# Side-chain replacements in a nanobody against an enterococcal dehydratase

A surface that mixes charged, polar and greasy groups poses a problem of matching: a binder must cover the nonpolar parts without stranding polar groups away from water. Here that surface belongs to the ADP-dependent NAD(P)H-hydrate dehydratase of Enterococcus, possibly to just one domain of it. All structures and binding effects below are computed, not measured.

Target sequence: MLIDKQLVKRVITPRPKISHKGTFGRVVLIGGNEQYGGAIIMSALAAVHSGAGLTTVVTDEKNRSALHSHLPEAMIVDWTDTDQFLSVIKQANVLLIGPGLGTSSKSLERFKQVLENQLKEQWLVIDGSALSLLAAN

Starting nanobody: QVQLQESGGGLVQPGGSLRLSCAASGSTISDYDVGWYRQPPGKQREWVATIIIGGLIFYADSVKGRFAISRDNAKNTVYLQMNDLKPEDTAVYYCNAGKYYRGSWGQGTQVTVSS

Modelled complex:
């Protein structure tokens, strides 16, 4: 898996240009494994407060109740549901992956799928555990 | 600004069906990502189903195979067909419509699944 210079710039300084009427449109956040849910909740709150139109959180089922408590309007997709996962990432304007994702084989698989299925129009933000996965691979 | 009115709730026995309606005024519903949400008694509001601009549909795991979201552009209305209803489906159901900003909510419609 290769990292180009443009991807690294987006990861390290995730300050996307904000268009008129457009904050970020559809934002998909991927993170929060069975063990680490707090980081993805905080990242999703930031996305909604930054003006995202539809926020989708792809996460472990254990994080669902806490997310509903903080973000009633977010879609929540179980990260084991591959079909919905692939569908939501293809509809995103902004993809954020990493917070609480972990470094397991499933974490790596989902990260690889994001990189393989990313569309050129999408902004990709890599943070948290995904940065660790990127450095190791 | 889009205004939303939910209807179609009621009392139903387990295993029964209901169809909820989310009627829009002030704007065209097909220009929005429209979602159904529910708030069970004493619990947080939770996501149920969404139909996005362009028509792709997503469901929460708890309702897959039992609920169907659809849109009728001629009636400016989004529906939630709820089949095989269970007591845990008891909630106030809300629709939400948004596109680039956080959306507008309807007032809610009560669904009670009880013997």
């Amino acid at each position: 898996m290769l990292i180009d210079k443009q991807l690294v710039k987006r990861v390290i300084t995730p300050r996307p240009k904000i268009s008129h009427k457009g904050t970020f449109g559809r934002v998909v956040l991927i993170g929060g494994n069975e063990q680490y849910g707090g980081a993805i909740i905080m990242s999703a709150l930031a996305a909604v407060h930054s003006g995202a139109g539809l926020t989708t959180v792809v996460t472990d089922e254990k994080n669902r109740s806490a997310l509903h408590s903080h973000l009633p309007e977010a879609m929540i997709v179980d990260w084991t549901d591959t079909d919905q996962f692939l569908s939501v990432i293809k509809q995103a304007n902004v993809l954020l992956i990493g917070p609480g994702l972990g470094t397991s084989s499933k974490s790596l698989e989902r990260f690889k799928q994001v990189l393989e299925n990313q569309l050129k129009e999408q902004w990709l933000v890599i943070d948290g555990s995904a940065l660790s996965l990127l450095a190791a691979n | 600004q889009v205004q939303l009115q939910e209807s179609g709730g009621g009392l139903v026995q387990p295993g029964g069906s209901l169809r909820l309606s989310c009627a829009a005024s002030g704007s065209t519903i097909s220009d929005y990502d429209v979602g159904w949400y529910r708030q069970p008694p004493g619990k947080q509001r939770e996501w149920v189903a969404t139909i996005i601009i362009g028509g792709l549909i997503f469901y929460a795991d708890s309702v897959k195979g039992r609920f169907a979201i659809s849109r009728d552009n001629a009636k400016n209305t989004v529906y939630l067909q709820m089949n095989d209803l269970k007591p845990e489906d008891t909630a106030v159901y809300y629709c939400n419509a948004g596109k680039y900003y956080r959306g507008s909510w309807g007032q809610g419609t009560q669904v009670t699944v009880s013997s």

Residues are numbered sequentially along each chain, without an antibody numbering scheme. Replacements are always in the binder, in its framework or its three binding loops, CDR1 to CDR3. Each variant is built on the best design so far and compared with it.

## F58L

F58L makes for a much worse predicted binder. In CDR2, F58 lies against target M75, Q84, S87 and V88, whereas the leucine variant cannot be placed reliably on the target. Leucine is also hydrophobic, but probably lacks the broad, flat face needed to span this patch. F58 stays.

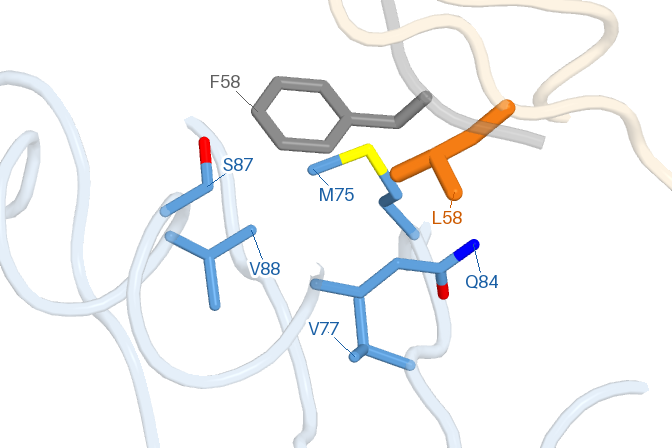
F58L beside target M75, Q84, S87 and V88, with the old side chain gray, the new one orange and target residues blue. In every panel, a dashed line is a polar contact in that particular model; the discussion ignores those that don't recur across predictions.

## G98K+Y100G

G98K+Y100G renders the modelled binder stickier. In CDR3, G98 has no lasting contact, while K98 lies against target E73 and forms a salt bridge with it. Y100 had a backbone hydrogen bond to target T23 and rested on G25; G100 only grazes target G53 and L54. Elsewhere, binder R102 loses its own salt bridge to E73, and binder R45 leaves target P72.

Lysine may be the better-placed partner for E73, or glycine may let the loop settle, but the effects cannot be separated. Both replacements are carried forward.

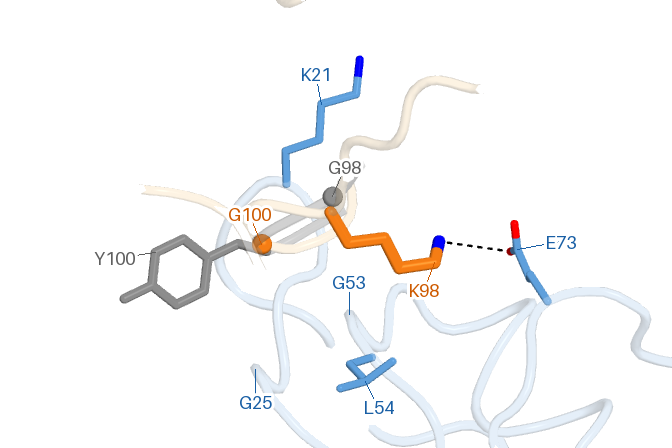
G98K+Y100G near target K21, G25, G53, L54 and E73.

## I52L+I57Q

The predicted effect of I52L+I57Q is a large reduction in binding. In CDR2, I52 rests against target Q91 and I57 merely brushes target Q84. The variant has no dependable pose. Moving the branch point at position 52 could spoil a close fit, although glutamine at 57 may contribute. Neither is kept.

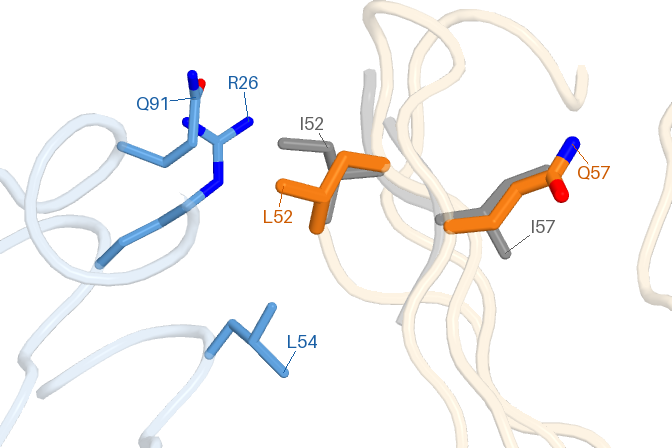
I52L+I57Q laid onto the earlier design's pose, with target R26, L54 and Q91.

## K98T+Y101R

For K98T+Y101R, predicted affinity is far lower, and the binding arrangement becomes uncertain. Threonine is short and neutral, so it cannot reproduce the salt bridge from K98 to target E73. Arginine displaces a CDR3 tyrosine that lies against target T23 and G51. Either change could be responsible, and the pair is dropped.

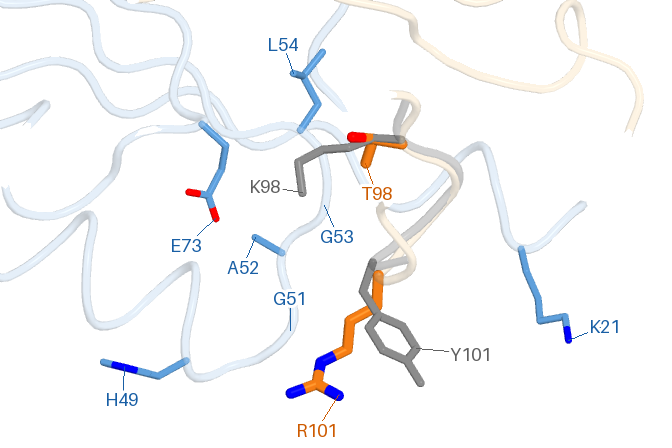
K98T+Y101R near target K21, G51, G53, L54 and E73.

## F58P

F58P yields a much poorer binder in the model, with no credible placement on the target. Proline offers little surface to cover target M75, Q84, S87 and V88, and it also constrains the backbone. Together with the leucine result, this suggests a need for a large aromatic ring.

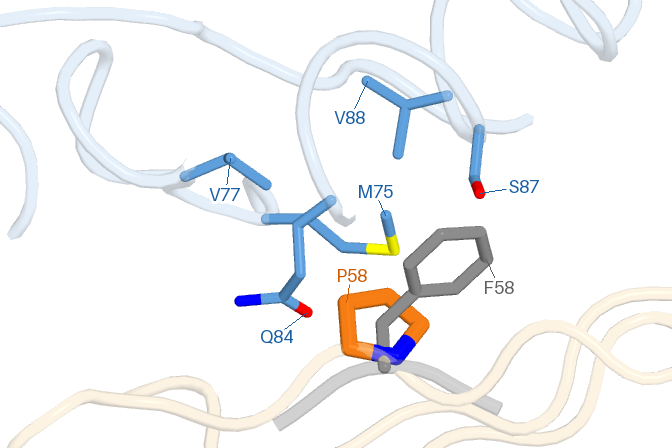
F58P with target M75, V77, Q84, S87 and V88.

## Y59R+K98H

Y59R+K98H is predicted to leave the binder far less sticky, and no trustworthy complex emerges. Y59, in CDR2, hydrogen-bonds to target Q84 through its backbone, so arginine could disturb that bond only indirectly. Histidine is shorter than lysine and mostly uncharged, making it a plausibly weaker partner for target E73. Both are discarded.

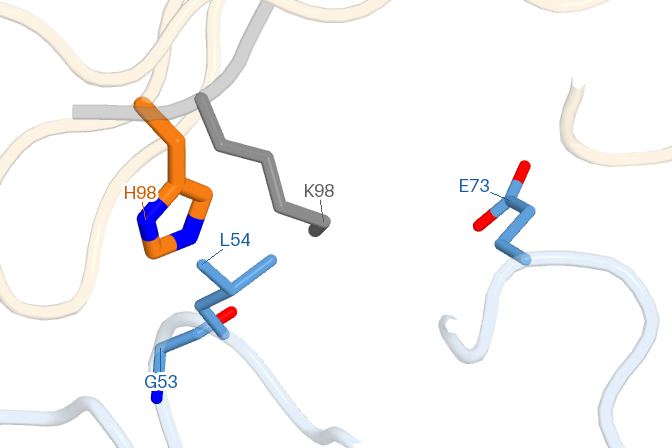
K98H beside target G53, L54 and E73.

## T50D+Y101R

T50D+Y101R sharply reduces computed binding and leaves the pose unresolved. T50, in CDR2, sits against target M75, where a carboxylate would probably lose water without gaining a partner. Y101R again alters the residue next to target T23 and G51, so the loss cannot be assigned to aspartate alone. The best design so far stands.

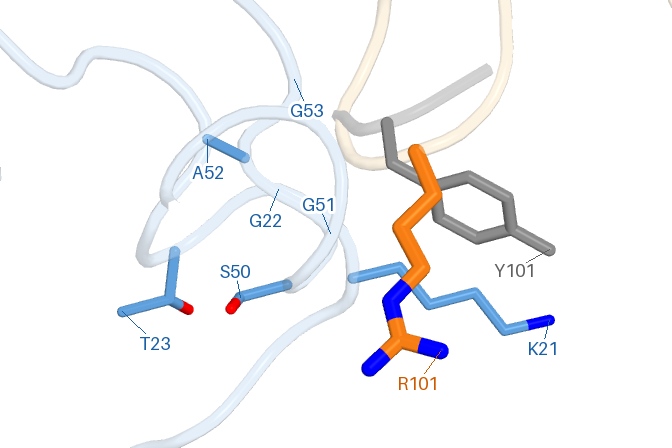
Y101R near target K21, T23, G51 and G53.

## D33Q+K98H

Variant D33Q+K98H has much lower predicted affinity and no reliable pose. D33, in CDR1, forms a salt bridge with target R26 and contacts target L54. Glutamine can hydrogen-bond but carries no charge. With K98H also removing the lysine at target E73, two ion pairs are at stake together. Neither replacement is retained.

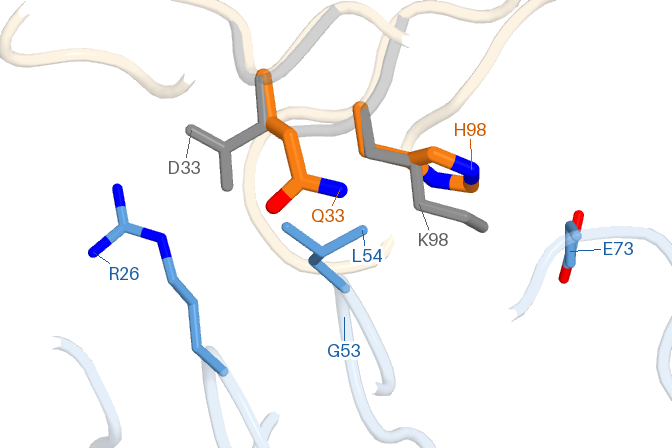
D33Q+K98H laid onto the earlier design's pose, with target R26, G53, L54 and E73.

## D33Q+I57S

D33Q+I57S gives a far worse modelled binder, whose position on the target is uncertain. Here K98 is intact, and I57 has only a glancing contact with target Q84 to lose. Removing the charge opposite target R26 is therefore the likelier cause, though it is not isolated. The pair is set aside.

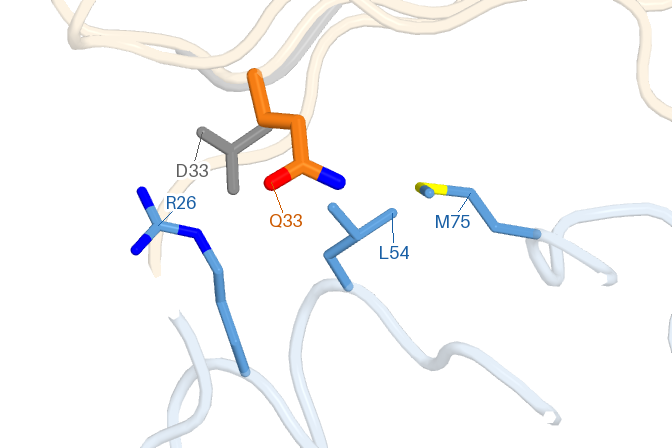
D33Q laid onto the earlier design's pose, with target R26, L54 and M75.

## L56Q+Y59H

L56Q+Y59H makes the binder less sticky in the prediction. In CDR2, L56 lies against target Q91, while Q56 lies against target S87 instead. H59 only skims target Q84, without the backbone hydrogen bond made by Y59. A small shift of this segment could explain both changes. Neither replacement goes forward.

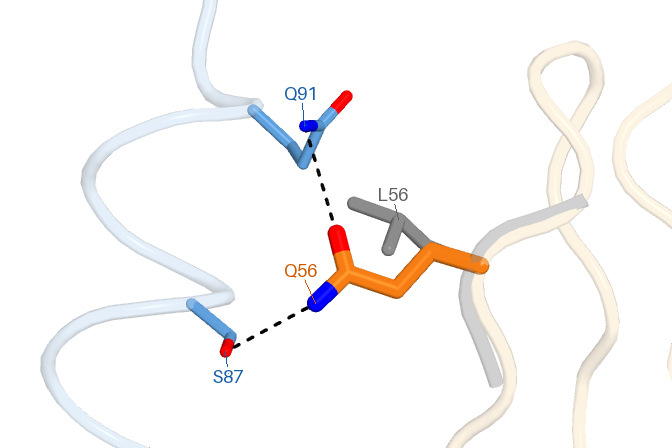
L56Q beside target S87 and Q91.

## D33Y+F58H

The computed effect of D33Y+F58H is a steep fall in binding, with no convincing pose. Tyrosine puts a bulky neutral ring where aspartate paired with target R26. Histidine keeps a ring at 58, but a smaller, more polar one that probably suits target M75 and V88 less well. Either could account for the loss, and both are dropped.

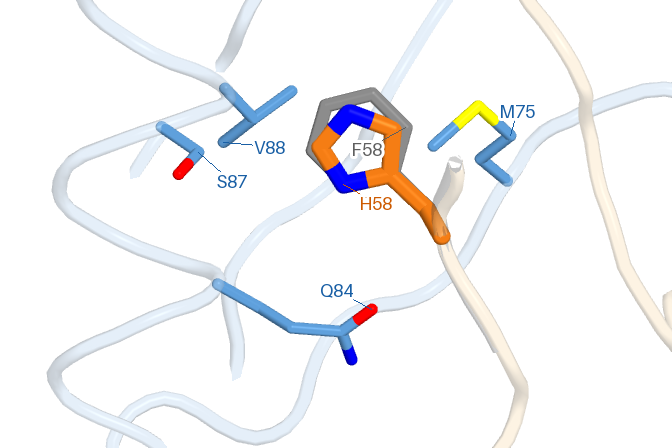
F58H laid onto the earlier design's pose, with target M75, Q84, S87 and V88.

## G54N+Y101R

With G54N+Y101R, predicted affinity is higher. Binder G54, in CDR2, has no persistent contact, whereas N54 hydrogen-bonds to target Q91, a natural pairing of two amides. R101 lies against target T23 and G51 just as tyrosine did, and binder K98 gains contact with target G53.

The new hydrogen bond is an attractive explanation, but it is not tested alone. Since arginine is accommodated here, suspicion for its earlier losses shifts toward K98T and T50D. G54N and Y101R are both carried forward.

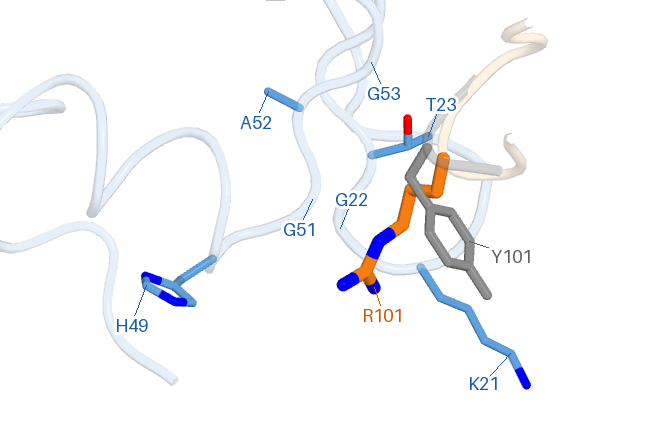
Y101R among target K21, G22, T23, G51 and G53.

## I57T+R101V

I57T+R101V leaves the predicted binder about as good as before. Threonine, like isoleucine, scarcely reaches target Q84, and valine preserves the contacts with target T23 and G51. Unless the two effects cancel, position 101 needs neither a positive charge nor a long side chain in this design. I57 and R101 stay.

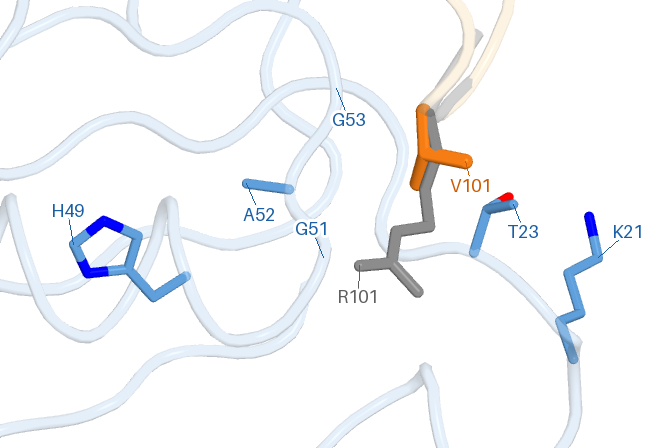
R101V near target K21, T23, G51 and G53.

## D33G

D33G renders the modelled binder far less sticky, and it cannot be positioned with confidence. This single replacement removes the side chain that pairs with target R26 and touches target L54. Added backbone flexibility may matter, but loss of the carboxylate is common to glycine, glutamine and tyrosine here. D33 is retained.

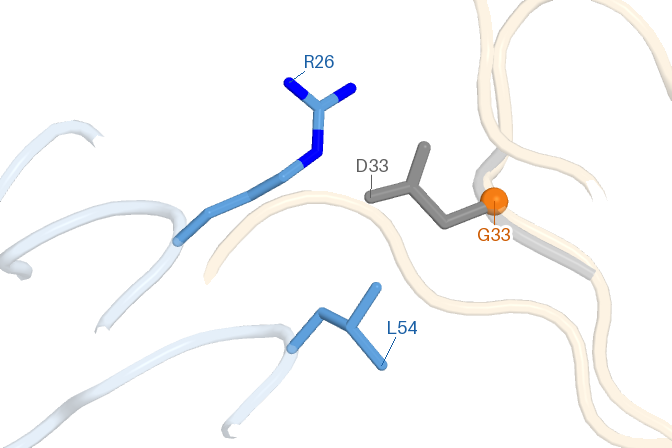
D33G laid onto the earlier design's pose, with target R26 and L54.

## I53T

The predicted effect of I53T is an improvement in binding. Binder I53, in CDR2, makes only slight contact with target R26, while T53 hydrogen-bonds to it. Threonine keeps the branched shape and adds a hydroxyl, apparently a better neighbor for a guanidinium group than hydrocarbon is. Binder R101 also gains a hydrogen bond to the backbone of target K21. I53T joins the best design so far.

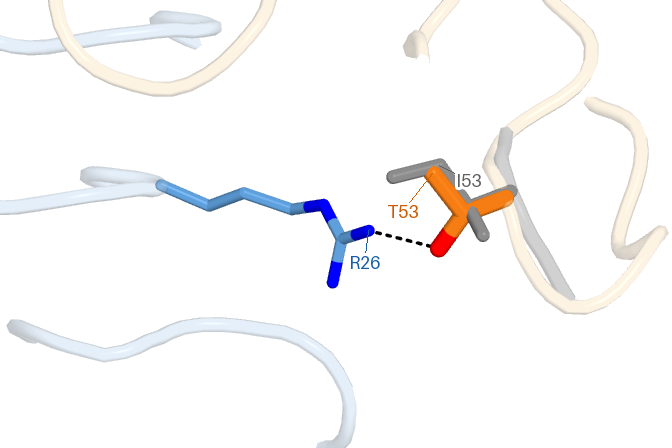
I53T beside target R26.

## K98G+R101F

Variant K98G+R101F has far lower computed affinity. K98 now lies against target G53, with its salt bridge no longer evident, and glycine gives up that contact. Phenylalanine loses the hydrogen bond from R101 to the target K21 backbone and only grazes target G51 and G53. Binder framework residue D61 gains a salt bridge with target R64, which evidently does not compensate. CDR3 seems to lose its hold, and both replacements are rejected.

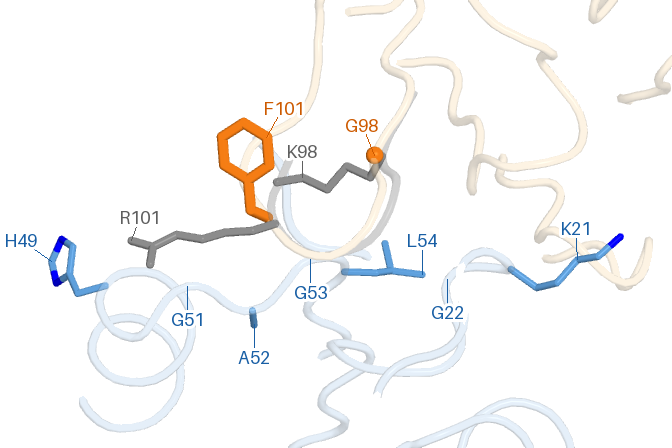
K98G+R101F near target K21, G51, G53 and L54.

## L56Q

On its own, L56Q makes for an essentially unchanged predicted binder. Glutamine lies against target Q91 as leucine does. The bond from binder R101 to the target K21 backbone disappears, suggesting that it is dispensable. The result also points to Y59H in the earlier L56Q+Y59H loss, although the surrounding design differs. L56 stays.

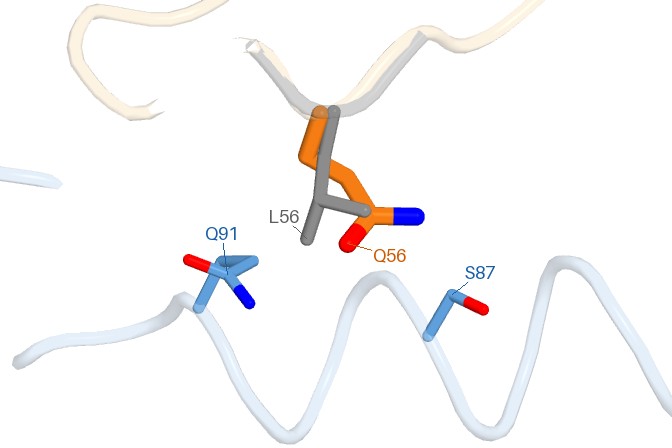
L56Q with target S87 and Q91.

## I52Y+R101S

I52Y+R101S is expected to make the binder much less sticky, and its pose is unreliable. I52 now contacts both target R26 and Q91, a space that tyrosine may overfill. Serine probably cannot match the reach of R101 toward target K21 and G51. Their shares of the loss are unknown, and neither is kept.

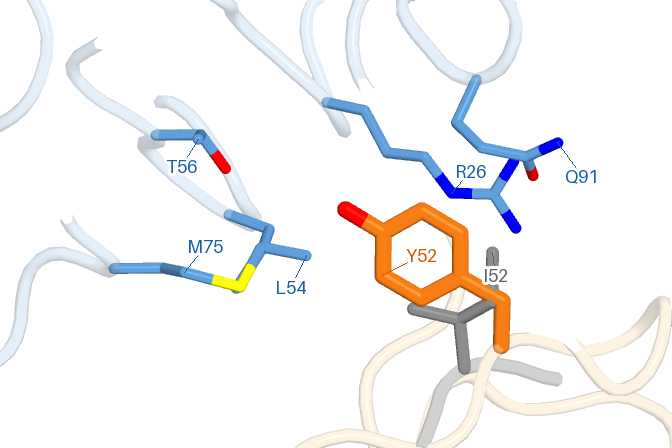
I52Y near target R26, L54, M75 and Q91.

## The design with I53T+G54N+G98K+Y100G+Y101R

The best design overall carries these five replacements. It is predicted to bind far better than the starting nanobody, although its modelled interface is only moderately certain.

Final nanobody: QVQLQESGGGLVQPGGSLRLSCAASGSTISDYDVGWYRQPPGKQREWVATIITNGLIFYADSVKGRFAISRDNAKNTVYLQMNDLKPEDTAVYYCNAKKGRRGSWGQGTQVTVSS

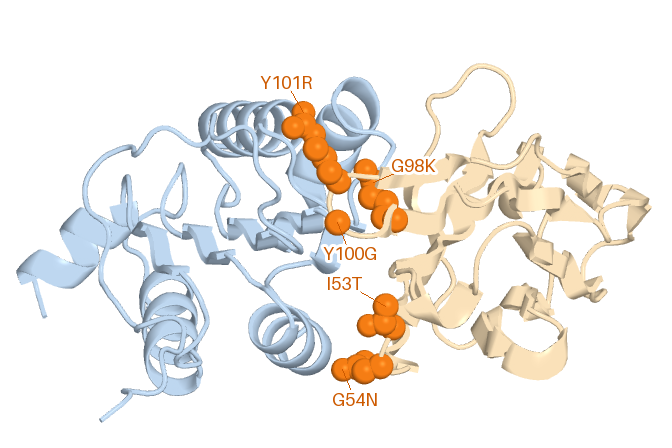
The whole final complex, with the target pale blue, the binder pale orange and side chains that differ from the start as orange spheres.

## What this target wants from a binder

The predictions most clearly favor aspartate at binder position 33, paired with target R26, and phenylalanine at 58, covering the patch around target M75 and V88. Threonine at 53 gives R26 a second polar partner. With less certainty, because they come from paired replacements, the models favor asparagine at 54 facing target Q91, isoleucine at 52, threonine at 50, tyrosine at 59, and lysine at 98 together with glycine at 100.

Position 56 tolerates glutamine, 57 threonine, and 101 tyrosine, arginine or valine. Binder framework residues Y37, W47 and W105 contact the target stretch from P72 to I76, and binder K64 pairs with target D81, but their importance is untested.

The changes to avoid, by these predictions, are removing the charge at 33, shrinking the ring at 58 and, more tentatively, shortening the lysine at 98, reshaping the side chain at 52 or placing an acid against target M75.